Researcher: The starting design is a 65-residue minibinder against an SRPBCC family protein.

Target: MTFSHTISAPPEKVWRCLTDVARYPALLTKVDATELLHGQAFGTGTSWRETRRPYGWPVTVELRVTDCRPPFRYVVECFAGGHGVTEYRLVPGAAGGTTDLQLTYTLTGGSPIHRISRIIARRRFVTCVRENNVQDLLDIERACGANA

Starting binder: SRELREMETVLLNKIGYIKMLKKDYDAAVARGASDDEVAEAERNVDDASLDLLEAYMKYIRARQQ

Backbone model:
């Protein structure tokens, strides 16, 4: 699943907002809390716990950066019943001083029950993933505009 | 553990329930039921789907302890 939004800020500024994990609870509407585990500077190997309510109930997952190419691309993975991978791409936009922020989410593996659950509940699962990712994009746009 | 196996049984029952609700939705569409009836059948599937997804995350949390 791919989600994108054009942000009226250059990639370096979007990168600083997007990678400031400690501030996620203040920046991202869907994030209740973060706890940094590894990595003083954001980069490959950085990891944190992140708490959200994707289904109306608190879910805490541990995330780790597996690839990081500032200010244009990084990849984050988590293992919570399956292998979730999110790729972030910051593409300079057509208009100067803009960024096309693209998120690609994939979920693979998991127990047979988890895989069957995702298939049978696919409509609601896709909706929940979409709502969270789209809101994150809108929140980043707001944060970049506010802190110009 | 017995508690985890019981939770697995609950998940399988929720899966079976959603399968039944999807058949009800398909039947309503096939017979040309009213827009309101089809919409309610769809909401029933979506509500049960959310319940299953939440129950699965609770199961994963319990399994990690």
């Amino acid at each position: 699943m791919t989600f994108s939004h054009t942000i009226s800020a250059p990639p370096e500024k979007v990168w600083r907002c997007l990678t400031d994990v400690a501030r996620y609870p203040a920046l991202l509407t869907k994030v209740d809390a973060t706890e940094l585990l590894h990595g003083q500077a954001f980069g490959t190997g950085t990891s944190w716990r992140e708490t959200r309510r994707p289904y109306g109930w608190p879910v805490t997952v541990e995330l780790r950066v597996t690839d990081c190419r500032p200010p244009f691309r990084y990849v984050v993975e988590c293992f919570a019943g399956g292998h979730g991978v999110t790729e972030y791409r910051l593409v300079p936009g057509a208009a100067g001083g803009t960024t096309d922020l693209q998120l690609t989410y994939t979920l693979t593996g998991g127990s047979p029950i988890h895989r069957i659950s995702r298939i049978i509940a696919r409509r609601r699962f896709v909706t929940c993933v979409r709502e969270n990712n789209v809101q994150d994009l809108l929140d980043i746009e707001r944060a970049c505009g506010a802190n110009a | 553990s017995r508690e985890l196996r019981e939770m697995e049984t609950v998940l399988l029952n929720k899966i079976g329930y959603i399968k039944m609700l999807k058949k009800d939705y398909d039947a309503a569409v096939a017979r040309g039921a009213s827009d309101d009836e089809v919409a309610e059948a769809e909401r029933n599937v979506d509500d049960a789907s959310l319940d299953l997804l939440e129950a699965y995350m609770k199961y994963i949390r319990a399994r990690q302890q």

How does it sit?

Modeller: Its first helix lies along the target's Ile113, Ile116 and Ile120. Its second runs from target Arg123 and Arg124, past Ala121 and Phe125, to the loops bearing Tyr55, Trp57 and Ala80. All structures, and all verdicts on whether binding rises, falls or holds, are computed rather than measured.

Researcher: Rate S49R as positive, negative or null for affinity.

Modeller: Strongly negative, the prediction says. Binder Ser49 nestles against target Ala121 and Arg124, and the mutant cannot be placed reliably. Arginine probably crowds that spot and brings like charges together.

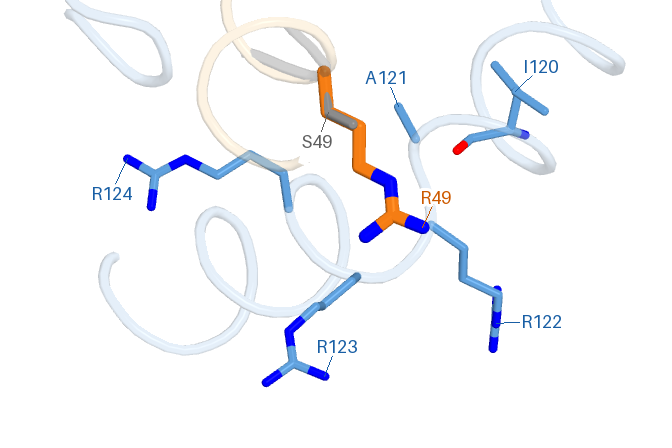
S49R overlaid on the earlier pose near target Ala121 and Arg124, with the old side chain gray, the new one orange and target residues blue. These views use one predicted model apiece and draw its polar contacts as dashes; only those that persist from model to model count as bonds in the text.

Researcher: Would you expect L50E to destabilise the complex?

Modeller: Yes, it is predicted to. Binder Leu50 rests on target Tyr55 and Arg124. The mutant's pose is uncertain, but losing nonpolar packing may outweigh any attraction to that arginine.

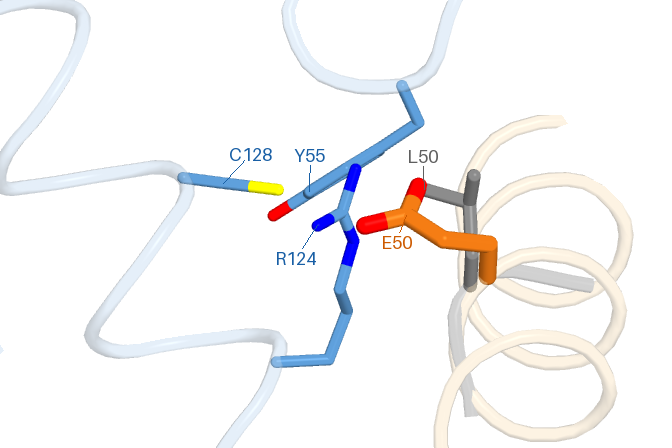
L50E overlaid on the earlier pose, beside target Tyr55 and Arg124.

Researcher: Does L12N hurt or help binding?

Modeller: It hurts badly in the model. Binder Leu12 only grazes target Ile113, and the mutant has no dependable pose, so contacts don't explain this. Asparagine, a poor helix former, might unsettle the first helix.

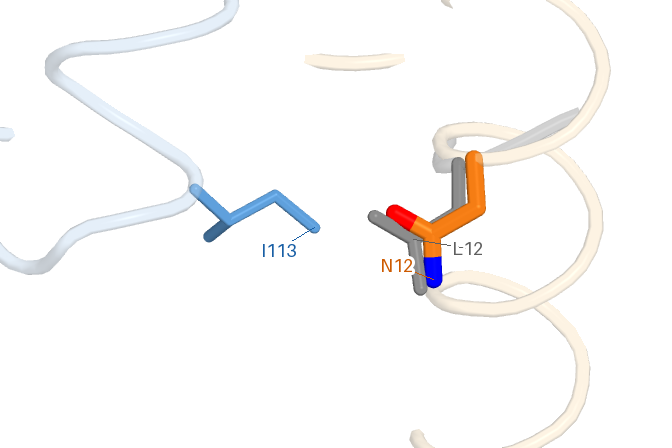
L12N beside target Ile113.

Researcher: What happens if we go with E54R and R61Q?

Modeller: Predicted binding improves greatly, making this the working design. Binder Glu54 leaned on target Trp57, whereas Arg54 lies against target Tyr55 and hydrogen-bonds to its backbone. Binder position 61 makes only glancing contact either way, and binder Asp46 switches its salt bridge from target Arg123 to Arg124. The new hydrogen bond may contribute, but neither mutation can be credited alone.

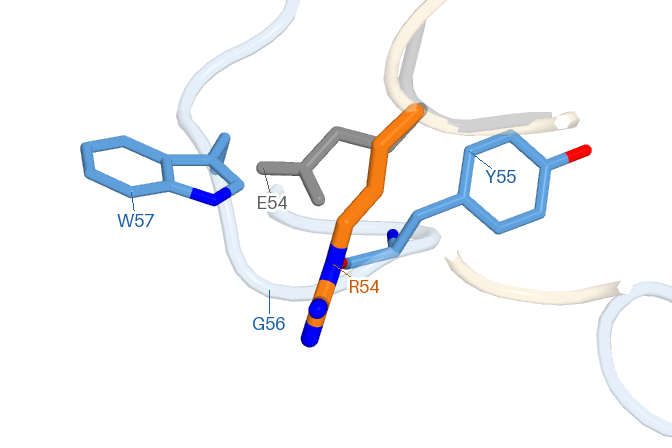
E54R beside target Tyr55, Gly56 and Trp57.

Researcher: If the binder also carried D46E, would binding get stronger?

Modeller: No, it is expected to weaken. The salt bridge to target Arg124 gives way to simple contact with Arg123, and binder Glu42, Ser49 and Tyr56 each lose some packing. With charge unchanged, the extra length seems responsible.

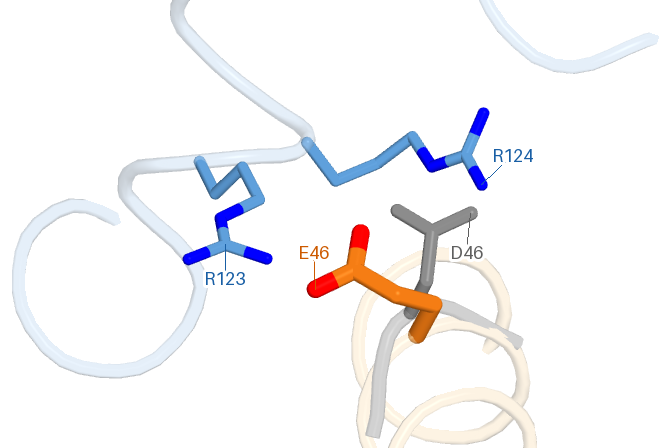
D46E with target Arg123 and Arg124.

Researcher: Is the L11Y mutant a better binder than the working design?

Modeller: No, it is predicted to be far poorer. Binder Leu11 meets target Ile113, and with tyrosine no convincing pose emerges. A large, polar-tipped ring may fit this aliphatic contact badly.

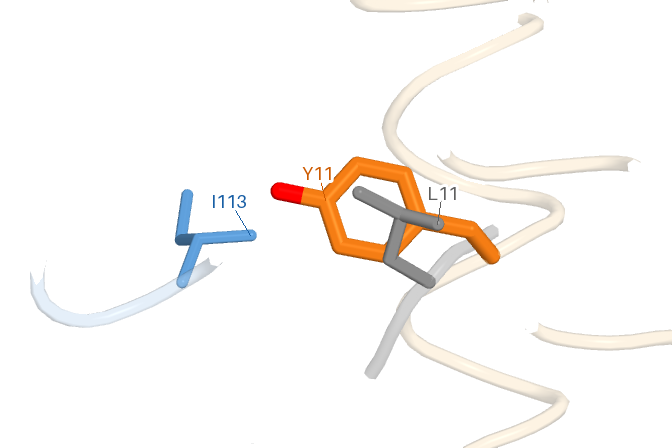
L11Y next to target Ile113.

Researcher: How would you rate D46E with R54F for affinity?

Modeller: Very negative, as computed, with no trustworthy pose. The pair replaces both the aspartate bridging to target Arg124 and the arginine bonding to target Tyr55. D46E is unfavourable alone, and phenylalanine, whose side chain cannot donate a hydrogen bond, may add to the cost.

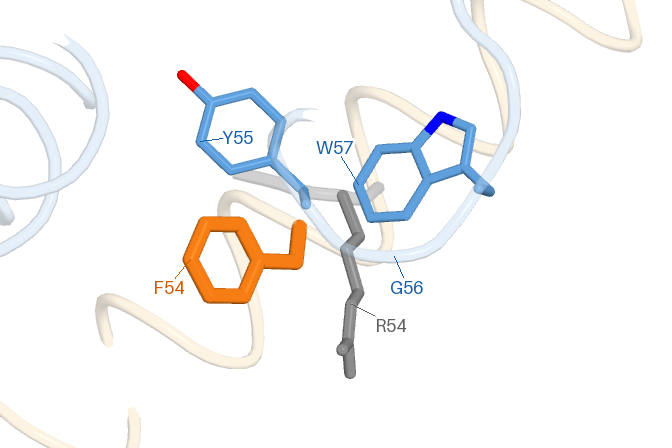
R54F near target Tyr55 and Trp57.

Researcher: Would Q64N destabilise the complex?

Modeller: No, predicted stability stays about the same. Binder Gln64 just brushes target Phe79 and Ala80, and asparagine makes no lasting contact, though binder Lys58 now reaches target Trp57. The position looks peripheral, and the working design keeps Gln64.

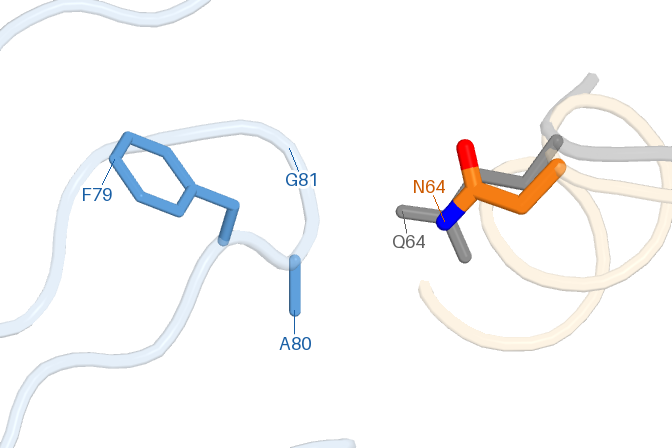
Q64N near target Phe79, Ala80 and Gly81.

Researcher: Say whether E42W hurts or helps.

Modeller: It hurts predicted binding. Binder Glu42 both touches target Arg123 and forms a salt bridge with it. Tryptophan keeps only the touch, suggesting that the charge pairing matters.

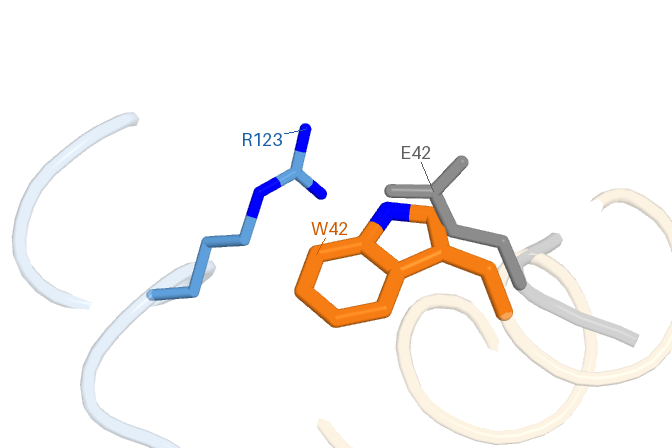
E42W beside target Arg123.

Researcher: What happens to binding with I18F?

Modeller: It gets much weaker in the model. Binder Ile18 sits against target Ile120, and the mutant has no clear placement. Phenylalanine is also hydrophobic, so size or shape is the likelier problem.

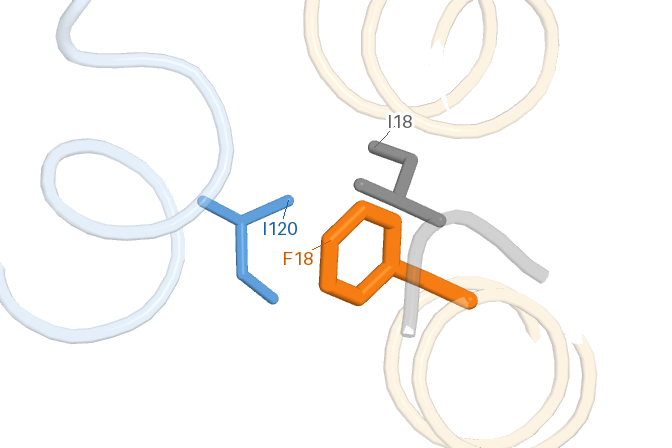
I18F beside target Ile120.

Researcher: Would carrying E42K and S49T strengthen binding?

Modeller: No, it is predicted to weaken sharply. Binder Lys42 puts a positive charge near target Arg123, while Thr49 keeps serine's contact with target Ala121 but not Arg124. Binder Asp46 and Leu50 also let go of that arginine, and binder Lys22 loses packing against target Ile120. Repulsion and crowding by the branched threonine are both plausible, but cannot be separated.

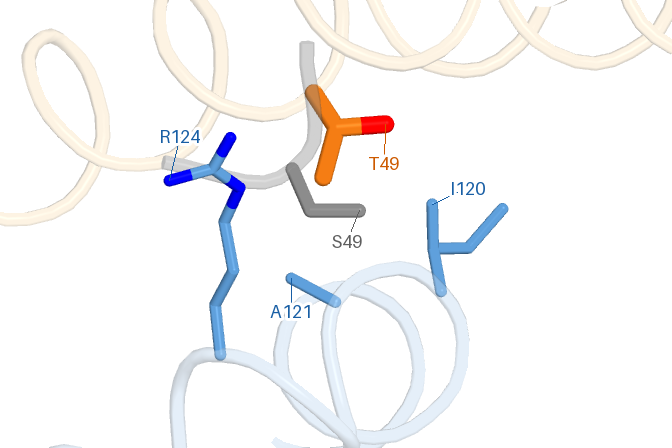
S49T among target Ile120, Ala121 and Arg124.

Researcher: Does the I15Y mutant beat the working design?

Modeller: No, it is computed to be a poorer binder. Binder Ile15 touches target Ile116. Tyrosine keeps that, reaches target Ser117 and Ile120, and hydrogen-bonds to Ser117 and the Ile113 backbone. However, binder Leu11, Lys19 and Lys22 lose their packing, so the ring may gain its contacts at its neighbours' expense.

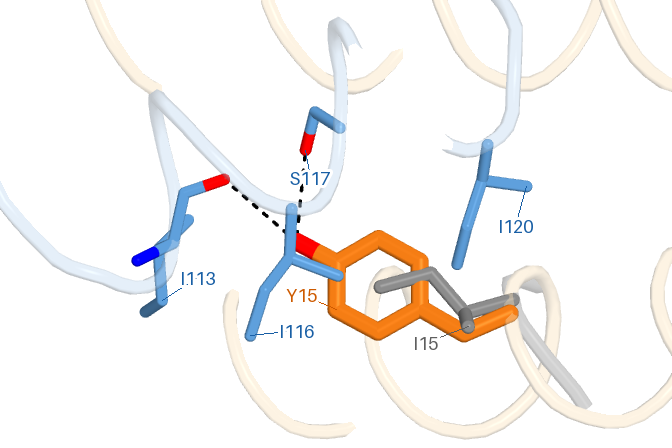
I15Y with target Ile113, Ile116, Ser117 and Ile120.

Researcher: Positive, negative or null for K22V with R54W?

Modeller: Strongly negative for predicted affinity. Binder Lys22 and Arg54 hydrogen-bond to the target backbone at Ile120 and Tyr55, respectively. The mutant's pose is unresolved, so losing those bonds is only a possible cause, and neither mutation can be singled out.

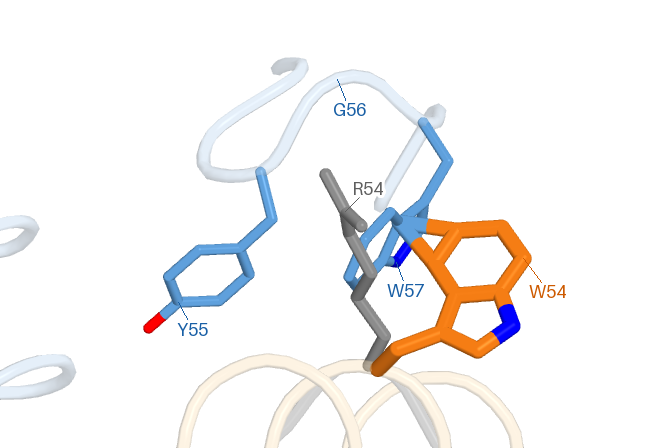
R54W near target Tyr55 and Trp57.

Researcher: Would you expect E42D to destabilise the complex?

Modeller: No, it is predicted to stabilise it, and it joins the working design. Binder Asp42 keeps the salt bridge to target Arg123 without glutamate's packing. As with the tryptophan and lysine mutants, this points to negative charge, though the contacts don't show why shorter is better.

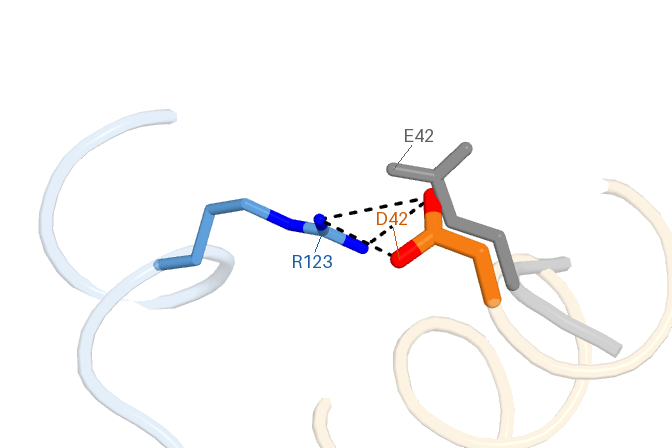
E42D beside target Arg123.

Researcher: Do M57R and Q61R together hurt or help?

Modeller: They hurt modelled binding severely. Binder Arg57 retains methionine's contacts with target Tyr55 and Val59 and adds a hydrogen bond to the Ala80 backbone. Binder Gln61, which by now bonds to the backbone of target Thr60, becomes an arginine that merely skims Pro58. That lost bond, or a charge in nonpolar surroundings, could be the cost.

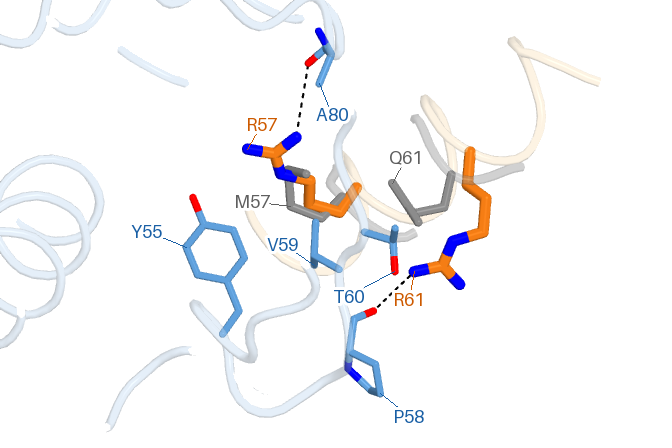
M57R and Q61R with target Tyr55, Pro58, Val59, Thr60 and Ala80.

Researcher: What if we go with Y56L?

Modeller: Predicted binding improves greatly, and the working design takes it on. Binder Tyr56 rested on target His114, while leucine meets both His114 and Ser117. Target Trp57 also gains packing from binder Met57 and a hydrogen bond from binder Gln61. The smaller side chain perhaps lets the second helix settle more snugly.

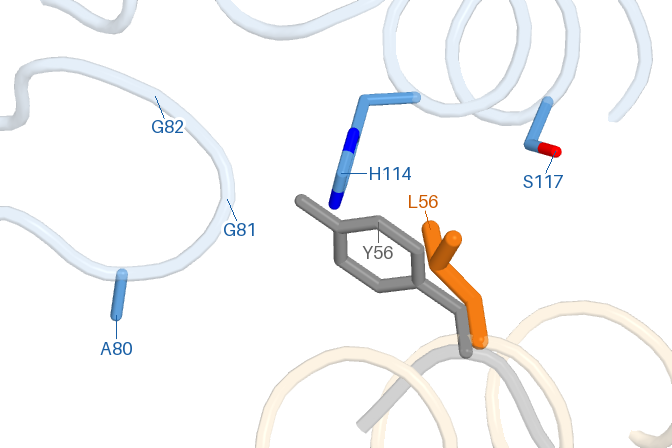
Y56L near target His114, Ser117 and Gly81.

Researcher: With L56E and Q61E, would binding get stronger?

Modeller: No, it is expected to stay about the same, so neither is kept. Binder Glu56 loses target Ser117 but still touches His114 and now hydrogen-bonds to it. Binder Glu61 keeps the bond to target Trp57 and loses one to the Pro58 backbone. Gains and losses may cancel.

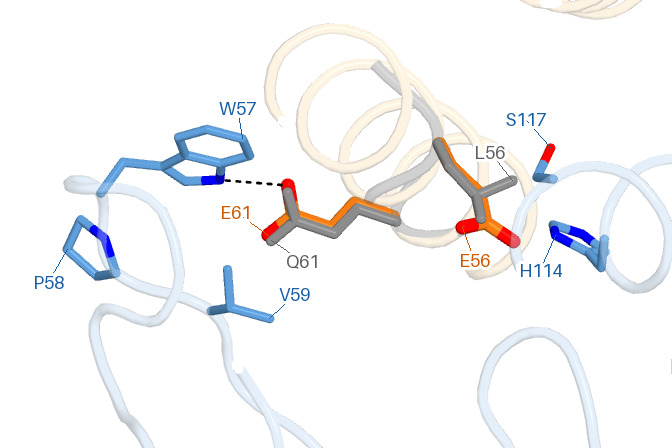
L56E and Q61E with target Trp57, Pro58, His114 and Ser117.

Researcher: Which design ranks best overall?

Modeller: The one carrying E42D, E54R, Y56L and R61Q, predicted to bind far better than the start, with a confidently modelled interface.

Its sequence: SRELREMETVLLNKIGYIKMLKKDYDAAVARGASDDEVAEADRNVDDASLDLLRALMKYIQARQQ

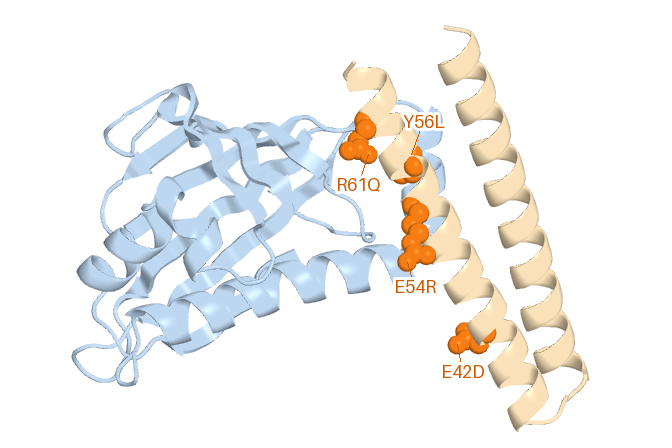
The whole final complex, with the target pale blue, the binder pale orange and side chains differing from the start as orange spheres.

Researcher: So what does this target want from a binder?

Modeller: On the binder's first helix, the predictions favour aliphatic side chains at 11, 12, 15 and 18 facing the target's isoleucine ridge, with Lys22 bonding to the backbone of target Ile120.

On the second helix, they favour aspartates at 42 and 46 for target Arg123 and Arg124, a small serine at 49 and leucine at 50. Binder Leu53 and Met57 supply nonpolar packing around target Tyr55. Binder Arg54 and Gln61, favoured as a pair, engage the loop carrying target Trp57. At 56, leucine outranks tyrosine, and glutamate is tolerated alongside Glu61.

They argue against aromatic rings at 11, 15 or 18, asparagine at 12, losing the acid at 42, lengthening it at 46, arginine at 49 and glutamate at 50. Aromatics at 54 and paired arginines at 57 and 61 also fare badly, though they appear only in double mutants. Extra contacts at one position do not guarantee better predicted binding when others are given up.